Interviewer: What chemical problem does this site pose for a binder?

Designer: It asks for two kinds of chemistry at once. The target is an acyl carrier protein from an uncultured Draconibacterium species, one of the small proteins that carry growing acyl chains during fatty acid synthesis. The site has an oily surface, built from residues such as Leu38, Met41, Val44, Leu60, Leu62 and Phe65. Around it lie acids, Glu42, Glu48 and Glu54, and polar residues such as Asn45 and Asn57. A binder has to cover the oily part while answering the charge. All the structures and effects we discuss are computed, scored at the interface by a structure prediction model, and no experiment has confirmed them.

Interviewer: Here are the two chains, each numbered sequentially from its first residue.
Target, acyl carrier protein: MTTTEQTQKIRDFLINHIGSDKFSDKEDLFKQGLVNSLFAMELVNFIETEFGFEISNEDLKLDNFRSVDALNTLVLKNKN
Starting binder, a nanobody: QVQLVESGGGLVRTGGSLRLSCAASGSIRYAIRLKWYRQAPGLQREWIATIYFYRPPKYASSVEGRFTGSRENEETVYLYLNNLEPEDTAVYYCEVYLFMGVGGYWGQGTQVTVSS

This is the structural model for those sequences.
Amino acid sequence: MTTTEQTQKIRDFLINHIGSDKFSDKEDLFKQGLVNSLFAMELVNFIETEFGFEISNEDLKLDNFRSVDALNTLVLKNKN
Amino acid sequence: QVQLVESGGGLVRTGGSLRLSCAASGSIRYAIRLKWYRQAPGLQREWIATIYFYRPPKYASSVEGRFTGSRENEETVYLYLNNLEPEDTAVYYCEVYLFMGVGGYWGQGTQVTVSS
């Protein structure tokens, strides 16, 4: 899976939740009020199932889920 | 850090059933997953179940169809052990994964002993 395909899967999931594509890949989704911590649990589930890995305890922290860029970094860290 | 206490173990005959509980010292409402392990004397700790809150649980092949996990509330998860066999004799442990919290630790465990 290319980085472009990875990013688009993440963006599509977020767009479906937020109801808009009007956010950048660097934007802090929690600070902007676009997502909340309850949704973050769904986001963890999405990342684990879509990309086929378990996120470690160390990585289950908000900073890794704040933006598309952060999510991309988290996925790349756990891929071969 | 959430502390976990396993309980519900005991002595049962082959074919019997037990309900284990994993009780947390604080809320696990936002737990990503809870894992159950067991350790028989002289053996390495064995993963046996992962309880998710947003998808079906997963089980090791050695226990699939016999063990069922479920969430009771924001502080407690159960593991139902059915059709127990002597090979299920072990100390059982739980571990929790929390978003935004410190999880991942098991307690002292609870002993399950299955006699013939």
How does the starting binder meet that surface?

Designer: In the model, all three of its loops take part. In CDR1, Tyr30 and Ile32 lie on oily target residues, while Arg33 and Lys35 pair with target acids. In CDR2, Tyr52 hydrogen-bonds to the target's Glu54, Tyr54 covers Met41 and Asn45, and Arg55 forms a salt bridge with Glu48. In CDR3, Phe99 sits among Ala40, Val44, Leu60, Leu62 and Phe65, with Tyr97 and Met100 nearby. This is our first template.

Interviewer: The first mutant combines R33H in CDR1 with F99L in CDR3. What happens?

Designer: It is a poorer predicted binder than the template, which stays. Arg33 had salt bridges to the target's Glu48 and Glu54, and Phe99 filled the oily pocket. With His33 and Leu99 the model no longer settles on a confident placement, so there are no new contacts to compare. One plausible reading is that histidine, often neutral, answers the two acids less well; the share due to leucine can't be separated.

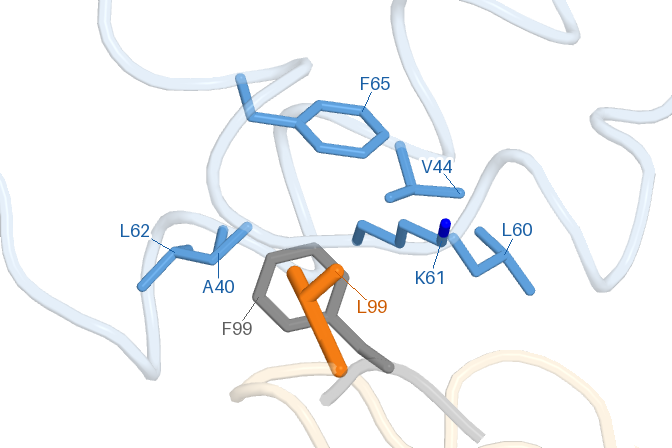
F99L in close-up, with the old side chain gray, the new one orange and target residues including Ala40, Val44, Leu62 and Phe65 in blue. Each close-up shows one of several predicted models, with close polar atoms joined by dashes; a bond that most other predictions lack is treated as absent in the text.

Interviewer: Next come I32V in CDR1 and Y54M in CDR2. Does the pair help or hurt?

Designer: The double mutant is a better predicted binder, and it becomes the new template. Val32 keeps its contacts with the target's Val44 and Leu60 but gives up Met41. Met54 still covers Met41 and Asn45, and adds Glu42. Perhaps methionine's slim, flexible chain fits this patch more easily than a tyrosine ring, though the two mutations were only tested together.

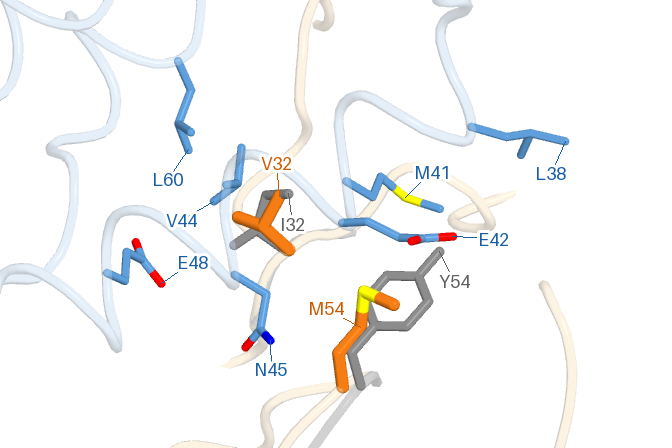
Y54M and I32V in close-up, with target residues including Met41, Glu42, Val44, Asn45 and Leu60.

Interviewer: Now R29W in CDR1, with F99M and G104N in CDR3. How does that triple mutant fare?

Designer: As a predicted binder it is poorer, so the template holds. Trp29 and Asn104 make only slight contact with the target. Met99 stays in the oily pocket, gaining Val44 but losing Leu60. Elsewhere, Arg33 gains a hydrogen bond to Asn57, while Met100 loses its backbone-to-backbone bond with Leu60. Methionine is oily too, so the pocket may favor an aromatic ring in particular, but three mutations share the result.

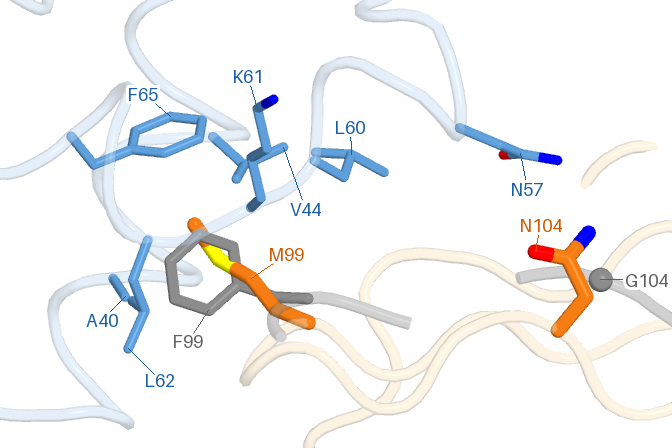
F99M and G104N in close-up, with target residues including Ala40, Val44, Asn57, Leu62 and Phe65.

Interviewer: What if CDR1 takes R29S and CDR3 takes G103E?

Designer: That mutant is also a poorer predicted binder than the template, which is kept. Arg29 had only grazed Leu38 and Met41, and Ser29 reaches nothing steadily. Gly103 had brushed Asn57, and Glu103 loses even that. Tyr30, next door to position 29, also stops covering Met41. The lost oily contact may matter more than either light touch, but the model can't say which mutation caused it.

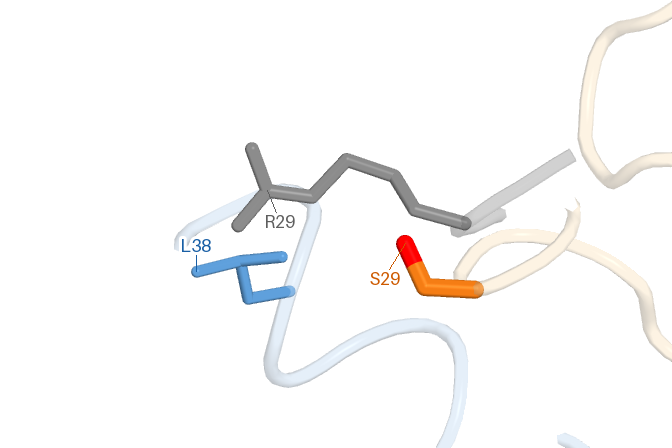
R29S in close-up beside the target's Leu38.

Interviewer: Consider Y52R in CDR2 with L98D in CDR3. An arginine facing Glu54 sounds reasonable on paper. Is it?

Designer: Not in this model: the pair makes a poorer predicted binder, and the template stays. Tyr52 had a hydrogen bond to Glu54 and lay against it, whereas Arg52 finds no steady partner at all. Asp98 only grazes Leu60, as Leu98 did. There are gains, with Arg33 and Tyr97 hydrogen-bonding to Asn57 and Phe53 reaching Met41. Against them, Met54 leaves Glu42 and Asn45, and Met100 loses its backbone bond to Leu60. Opposite charge, it seems, doesn't guarantee a contact.

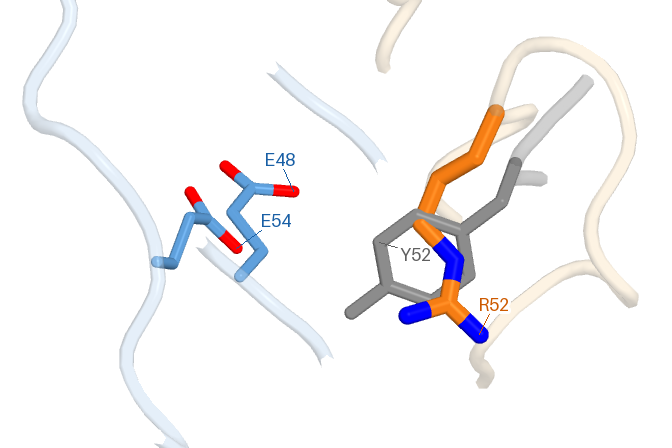
Y52R in close-up, with the target's Glu48 and Glu54.

Interviewer: The next mutant has R55Y in CDR2, plus G103M and G104D in CDR3. What does the model make of it?

Designer: It is a far poorer predicted binder, and the template is unchanged. Arg55 had been busy, with a salt bridge to Glu48, a hydrogen bond to Asn45 and contact with Thr49. For the mutant, the model finds no placement it trusts. Tyrosine carries no positive charge to offer Glu48, which may be part of the trouble, but the two glycine replacements could contribute as well.

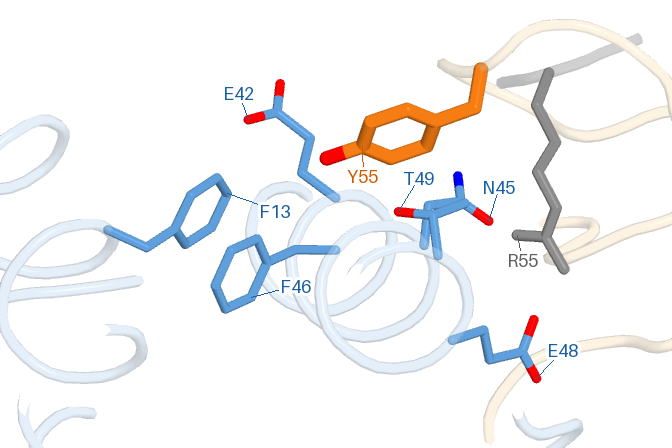
R55Y in close-up, with target residues including Asn45, Glu48 and Thr49.

Interviewer: Y30N in CDR1 is paired with M54Y in CDR2, which puts the original tyrosine back at 54. Where does that lead?

Designer: To a poorer predicted binder, so Tyr30 and Met54 remain in the template. Tyr30 covered Ser37, Leu38 and Met41, and Asn30 manages only a light touch on Met41. Tyr54 keeps Asn45 but loses Met41 and Glu42, even though Phe99 picks up Met41. The likely cost is oily contact: asparagine is small and polar. The two positions were changed together, so neither can be blamed alone.

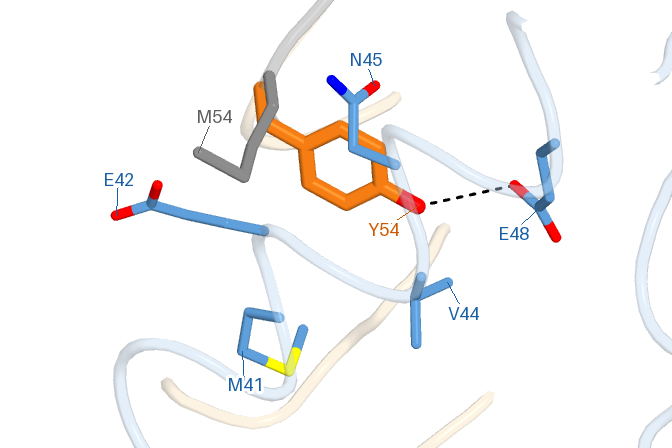
M54Y in close-up, with target residues including Met41, Glu42 and Asn45.

Interviewer: Another test of position 30: Y30L in CDR1, with R55I in CDR2. Is an oily side chain enough?

Designer: The combination is a poorer predicted binder than the template, which carries on. Leu30 holds Ser37 and Met41 but loses Leu38. Ile55 touches nothing steadily, so the contacts with Asn45, Glu48 and Thr49 all go, and Tyr52 loses its hydrogen bond to Glu54. Isoleucine can't pair with an acid, which probably accounts for some of the drop. Leucine's own effect stays unclear.

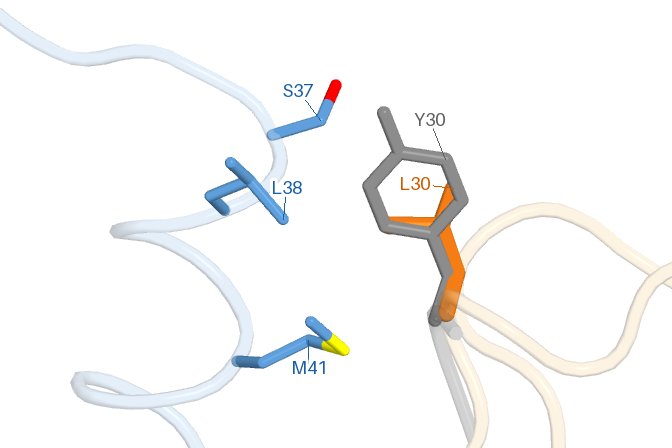
Y30L in close-up, with the target's Ser37, Leu38 and Met41.

Interviewer: Turn to CDR3, where Y97S and M100G both remove bulk. What is the effect?

Designer: This mutant is a better predicted binder and takes over as the template. Tyr97 had lain against Asn57, and Ser97 hydrogen-bonds to it instead. Gly100 gives up Met100's contact with Leu62 but keeps the backbone-to-backbone bond with Leu60. Arg33 also gains a hydrogen bond to Asn57. A small polar side chain may suit polar Asn57 well, although the pair doesn't show how much each mutation adds.

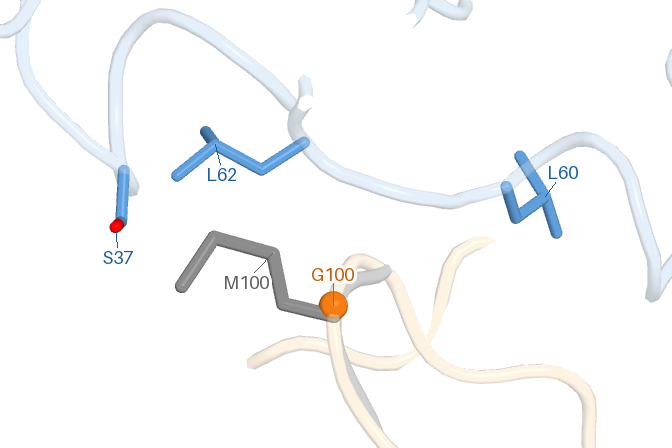
M100G in close-up, with the target's Ser37, Leu60 and Leu62.

Interviewer: R29S returns, this time with G101A in CDR3. Any change?

Designer: Hardly any: the mutant is about as good a predicted binder as the template, which is retained. Arg29 had been lying on Leu38, while Ser29 just grazes Met41. Ala101 adds light touches on Asn57 and Leu60, and Glu95 gains a hydrogen bond to Asn57. These small gains may simply offset the lost contact at 29.

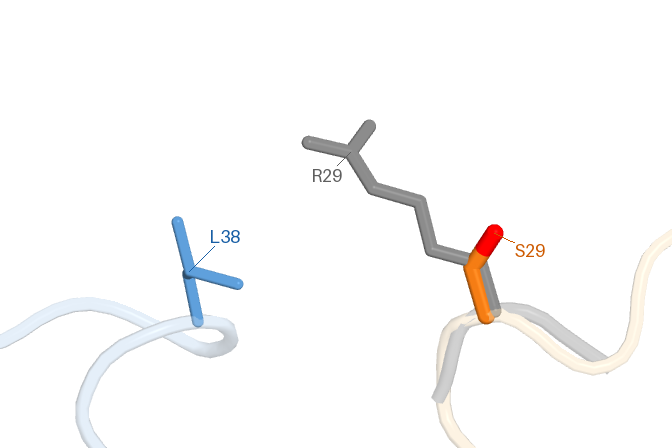
R29S in close-up beside the target's Leu38.

Interviewer: K58L in CDR2 joins G103E in CDR3. What do the predictions say?

Designer: They make it a poorer predicted binder, so the template keeps its place. Position 58 has no steady target contact with either lysine or leucine. Glu103 actually gains one, lying against Asn57. The contacts therefore don't explain the loss, and I wouldn't assign it to either mutation.

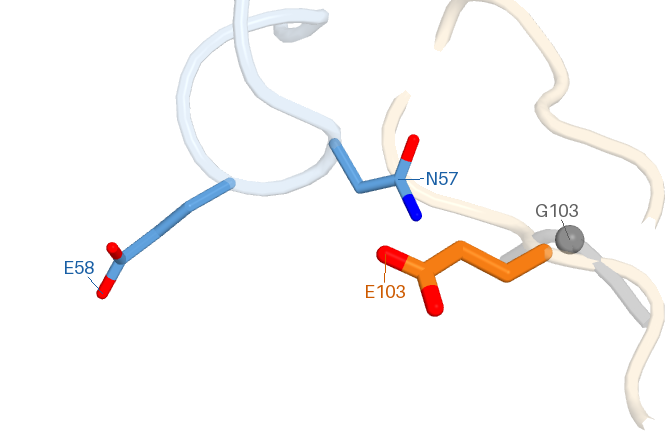
G103E in close-up, with the target's Asn57 and Glu58.

Interviewer: CDR2 now takes both Y52Q and R55Y. Can polar and aromatic groups stand in for the originals?

Designer: Apparently not here, since this is a far poorer predicted binder and the template survives. Gln52 hydrogen-bonds to Glu48 instead of Glu54. Tyr55 contacts Asn45 and Thr49, with a hydrogen bond to Thr49, but the salt bridge with Glu48 is gone. Phe53 gains Met41 and a hydrogen bond from its backbone to Asn45, while Met54 loses both of those residues. Giving up a positive charge beside Glu48 is a plausible cost, shared to an unknown degree with Y52Q.

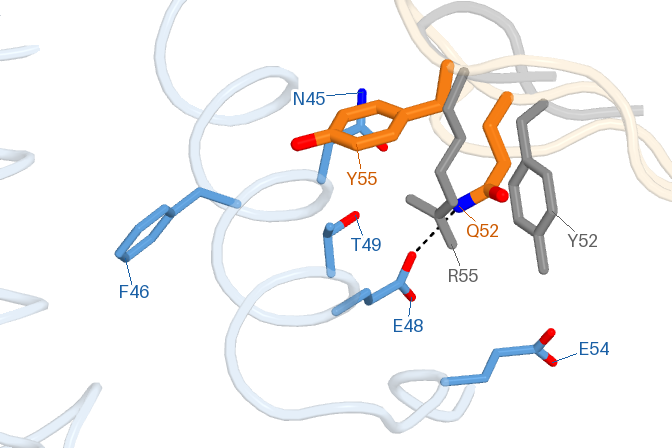
R55Y and Y52Q in close-up, with target residues including Asn45, Glu48, Thr49 and Glu54.

Interviewer: Three neighbors in CDR3 change at once: G101A, V102S and G103E. How does that mutant compare?

Designer: It is a better predicted binder and becomes the template. None of the three positions had a steady target contact before. Now Ala101 grazes Asn57, Leu60 and Lys61, Ser102 grazes Asn57 and Glu58, and Glu103 grazes Asn57. Glu95 gains a hydrogen bond to Asn57, and Phe99 reaches Phe30. Several modest contacts may add up, but G103E sat in two poorer mutants earlier, so its benefit, if any, may depend on its neighbors.

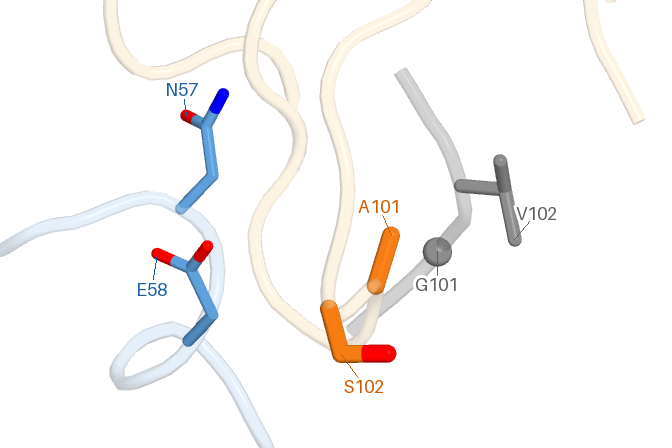
G101A and V102S in close-up, with the target's Asn57 and Glu58.

Interviewer: S97N and L98Y enlarge two adjacent CDR3 side chains. What follows?

Designer: A far poorer predicted binder follows, and the template stays put. Asn97 keeps the hydrogen bond to Asn57, and Tyr98 only brushes Leu60, much like Leu98. Val32 trades Val44 for Met41, while Phe99 loses Phe30 and gains Met41 and Leu60. That looks like a modest reshuffle, and it doesn't account for so large a drop. Extra bulk may disturb the loop, but that is a guess.

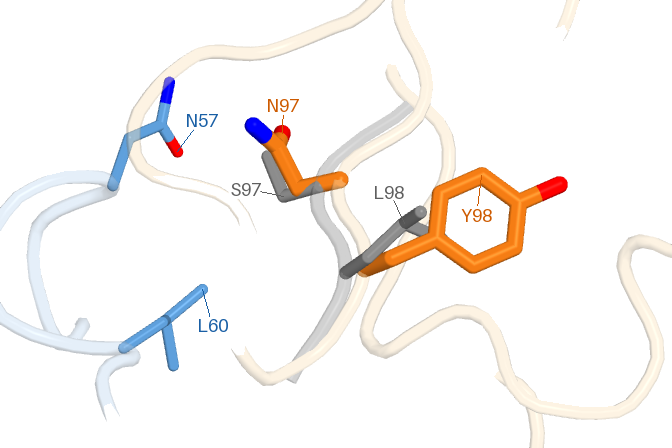
S97N and L98Y in close-up, with the target's Asn57 and Leu60.

Interviewer: E95D keeps the acid but shortens it, and L98Q comes along, both in CDR3. Does the shorter acid do the same job?

Designer: Together they give a far poorer predicted binder, so Glu95 and Leu98 stay in the template. Glu95 had a hydrogen bond to Asn57, and Asp95 merely grazes it, perhaps because its side chain is shorter. Gln98 still only brushes Leu60. Tyr52 loses its bond to Glu54, and Phe99 exchanges Phe30 for Leu60 and Lys61.

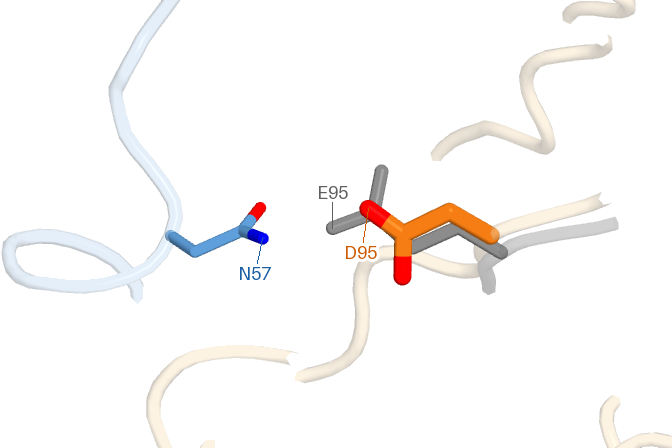
E95D in close-up beside the target's Asn57.

Interviewer: Now S97E, L98K and E103S, again all in CDR3. What is the verdict of the model?

Designer: The triple mutant is a far poorer predicted binder, and the template doesn't move. Glu97 lies against Asn57, but it also comes close to the target's Glu54, another negative charge. Repulsion there is a reasonable suspect. Lys98 and Ser103 touch the target as lightly as their predecessors did. Meanwhile Arg33 and Glu95 lose their hydrogen bonds to Asn57, and Met54 loses Met41, despite new contacts from Phe53 and Phe99.

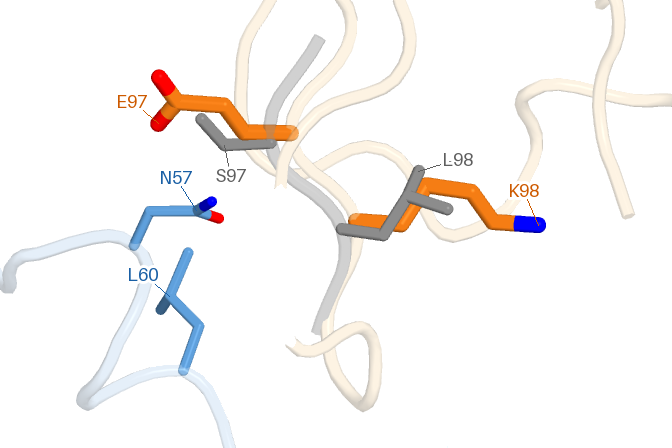
S97E and L98K in close-up, with the target's Asn57 and Leu60.

Interviewer: Y30H in CDR1 is combined with A101I in CDR3. Can histidine do tyrosine's work?

Designer: This mutant is a poorer predicted binder, leaving the template as it was. Tyr30 covered Ser37 and Leu38, whereas His30 only skims Ser37 and Met41. Ile101 keeps light touches on Asn57 and Leu60 but drops Lys61. Histidine's smaller, more polar ring may cover the oily surface less well, with isoleucine's share unknown.

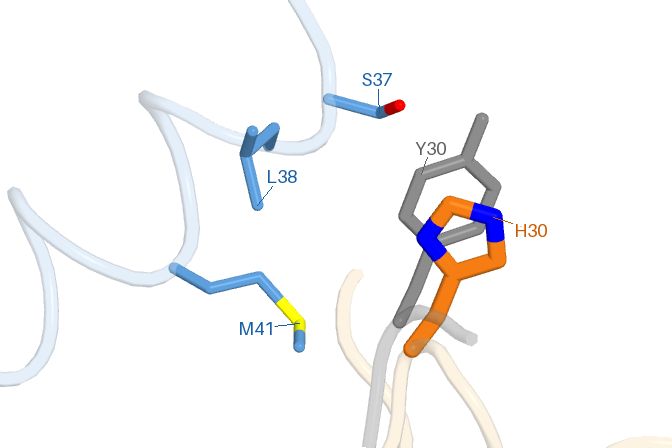
Y30H in close-up, with the target's Ser37, Leu38 and Met41.

Interviewer: K35R in CDR1 and T50R in CDR2 both place arginine near Glu54. Does more positive charge help?

Designer: It doesn't: the mutant is a far poorer predicted binder, and the template remains. Arg35 and Arg50 both form salt bridges with Glu54, yet Arg33 loses its own salt bridge and contact there. Tyr30 also leaves Ser37. Val32 gains Met41 and a backbone hydrogen bond to Asn45, and Arg33 gains contact with Glu48. One acid can satisfy only so many positive groups, so crowding around Glu54 is a fair inference.

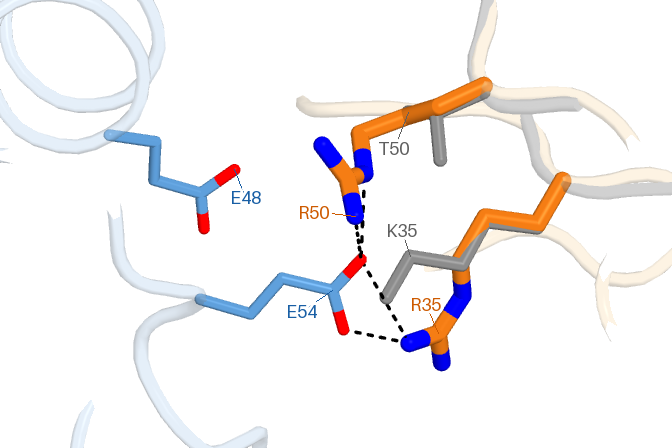
K35R and T50R in close-up near the target's Glu48 and Glu54, with the old binder laid onto the new pose.

Interviewer: R29W is back in CDR1, with L98N in CDR3. How does this one rank?

Designer: It is a far poorer predicted binder than the template. Trp29 grazes Leu38 and Met41 just as Arg29 did, and Asn98 still only brushes Leu60, so the changed side chains explain little. The losses lie elsewhere: Tyr52 gives up its bond to Glu54, Arg55 its contact with Glu48, and Phe99 its contact with Phe30. Gains by Phe53 and Phe99 don't make up for them in the prediction.

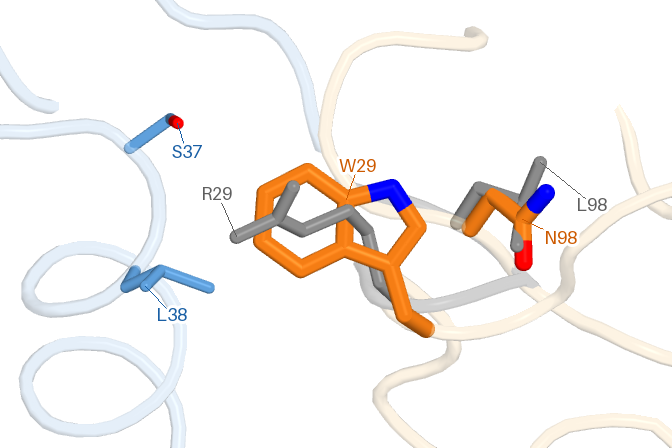
R29W and L98N in close-up, with the target's Ser37 and Leu38.

Interviewer: Which design stands as the overall best?

Designer: The template from the G101A, V102S and G103E mutant. It also carries I32V, Y54M, Y97S and M100G, and it is a far better predicted binder than the starting nanobody.
Best design: QVQLVESGGGLVRTGGSLRLSCAASGSIRYAVRLKWYRQAPGLQREWIATIYFMRPPKYASSVEGRFTGSRENEETVYLYLNNLEPEDTAVYYCEVSLFGASEGYWGQGTQVTVSS

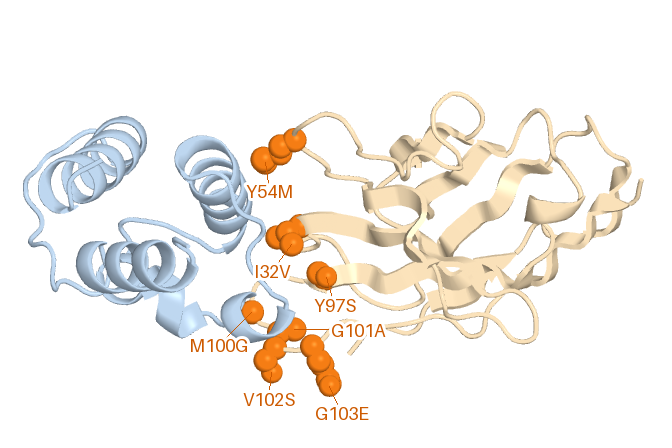
The whole final complex, with the target pale blue, the binder pale orange and the side chains that differ from the start shown as orange spheres.

Interviewer: So what does this target want from a binder?

Designer: The predictions favor an oily center with well-placed charge around it. At 99, phenylalanine fills the pocket, and mutants with leucine or methionine there are poorer. At 30, tyrosine is favored over asparagine, leucine and histidine. Methionine at 54 and valine at 32 appear in the better designs.

For charge, keep arginine at 55 for Glu48: all three mutants that replace it with tyrosine or isoleucine lose ground. Arg33 and Lys35 also answer the acids, and tyrosine at 52 is favored over arginine or glutamine. Avoid piling more arginine around Glu54.

Around Asn57, the model favors serine at 97, not tyrosine, asparagine or glutamate, and glutamate rather than aspartate at 95. Glycine at 100 goes with the better design and keeps the backbone bond to Leu60. Leave Leu98 alone: every mutant that changes it is poorer, though its light contact doesn't explain why. Glutamate at 103 is unsettled, since it appears in both better and poorer mutants.

Nearly all of this comes from mutations tested in groups, so each position is a lead to test singly, not a settled rule.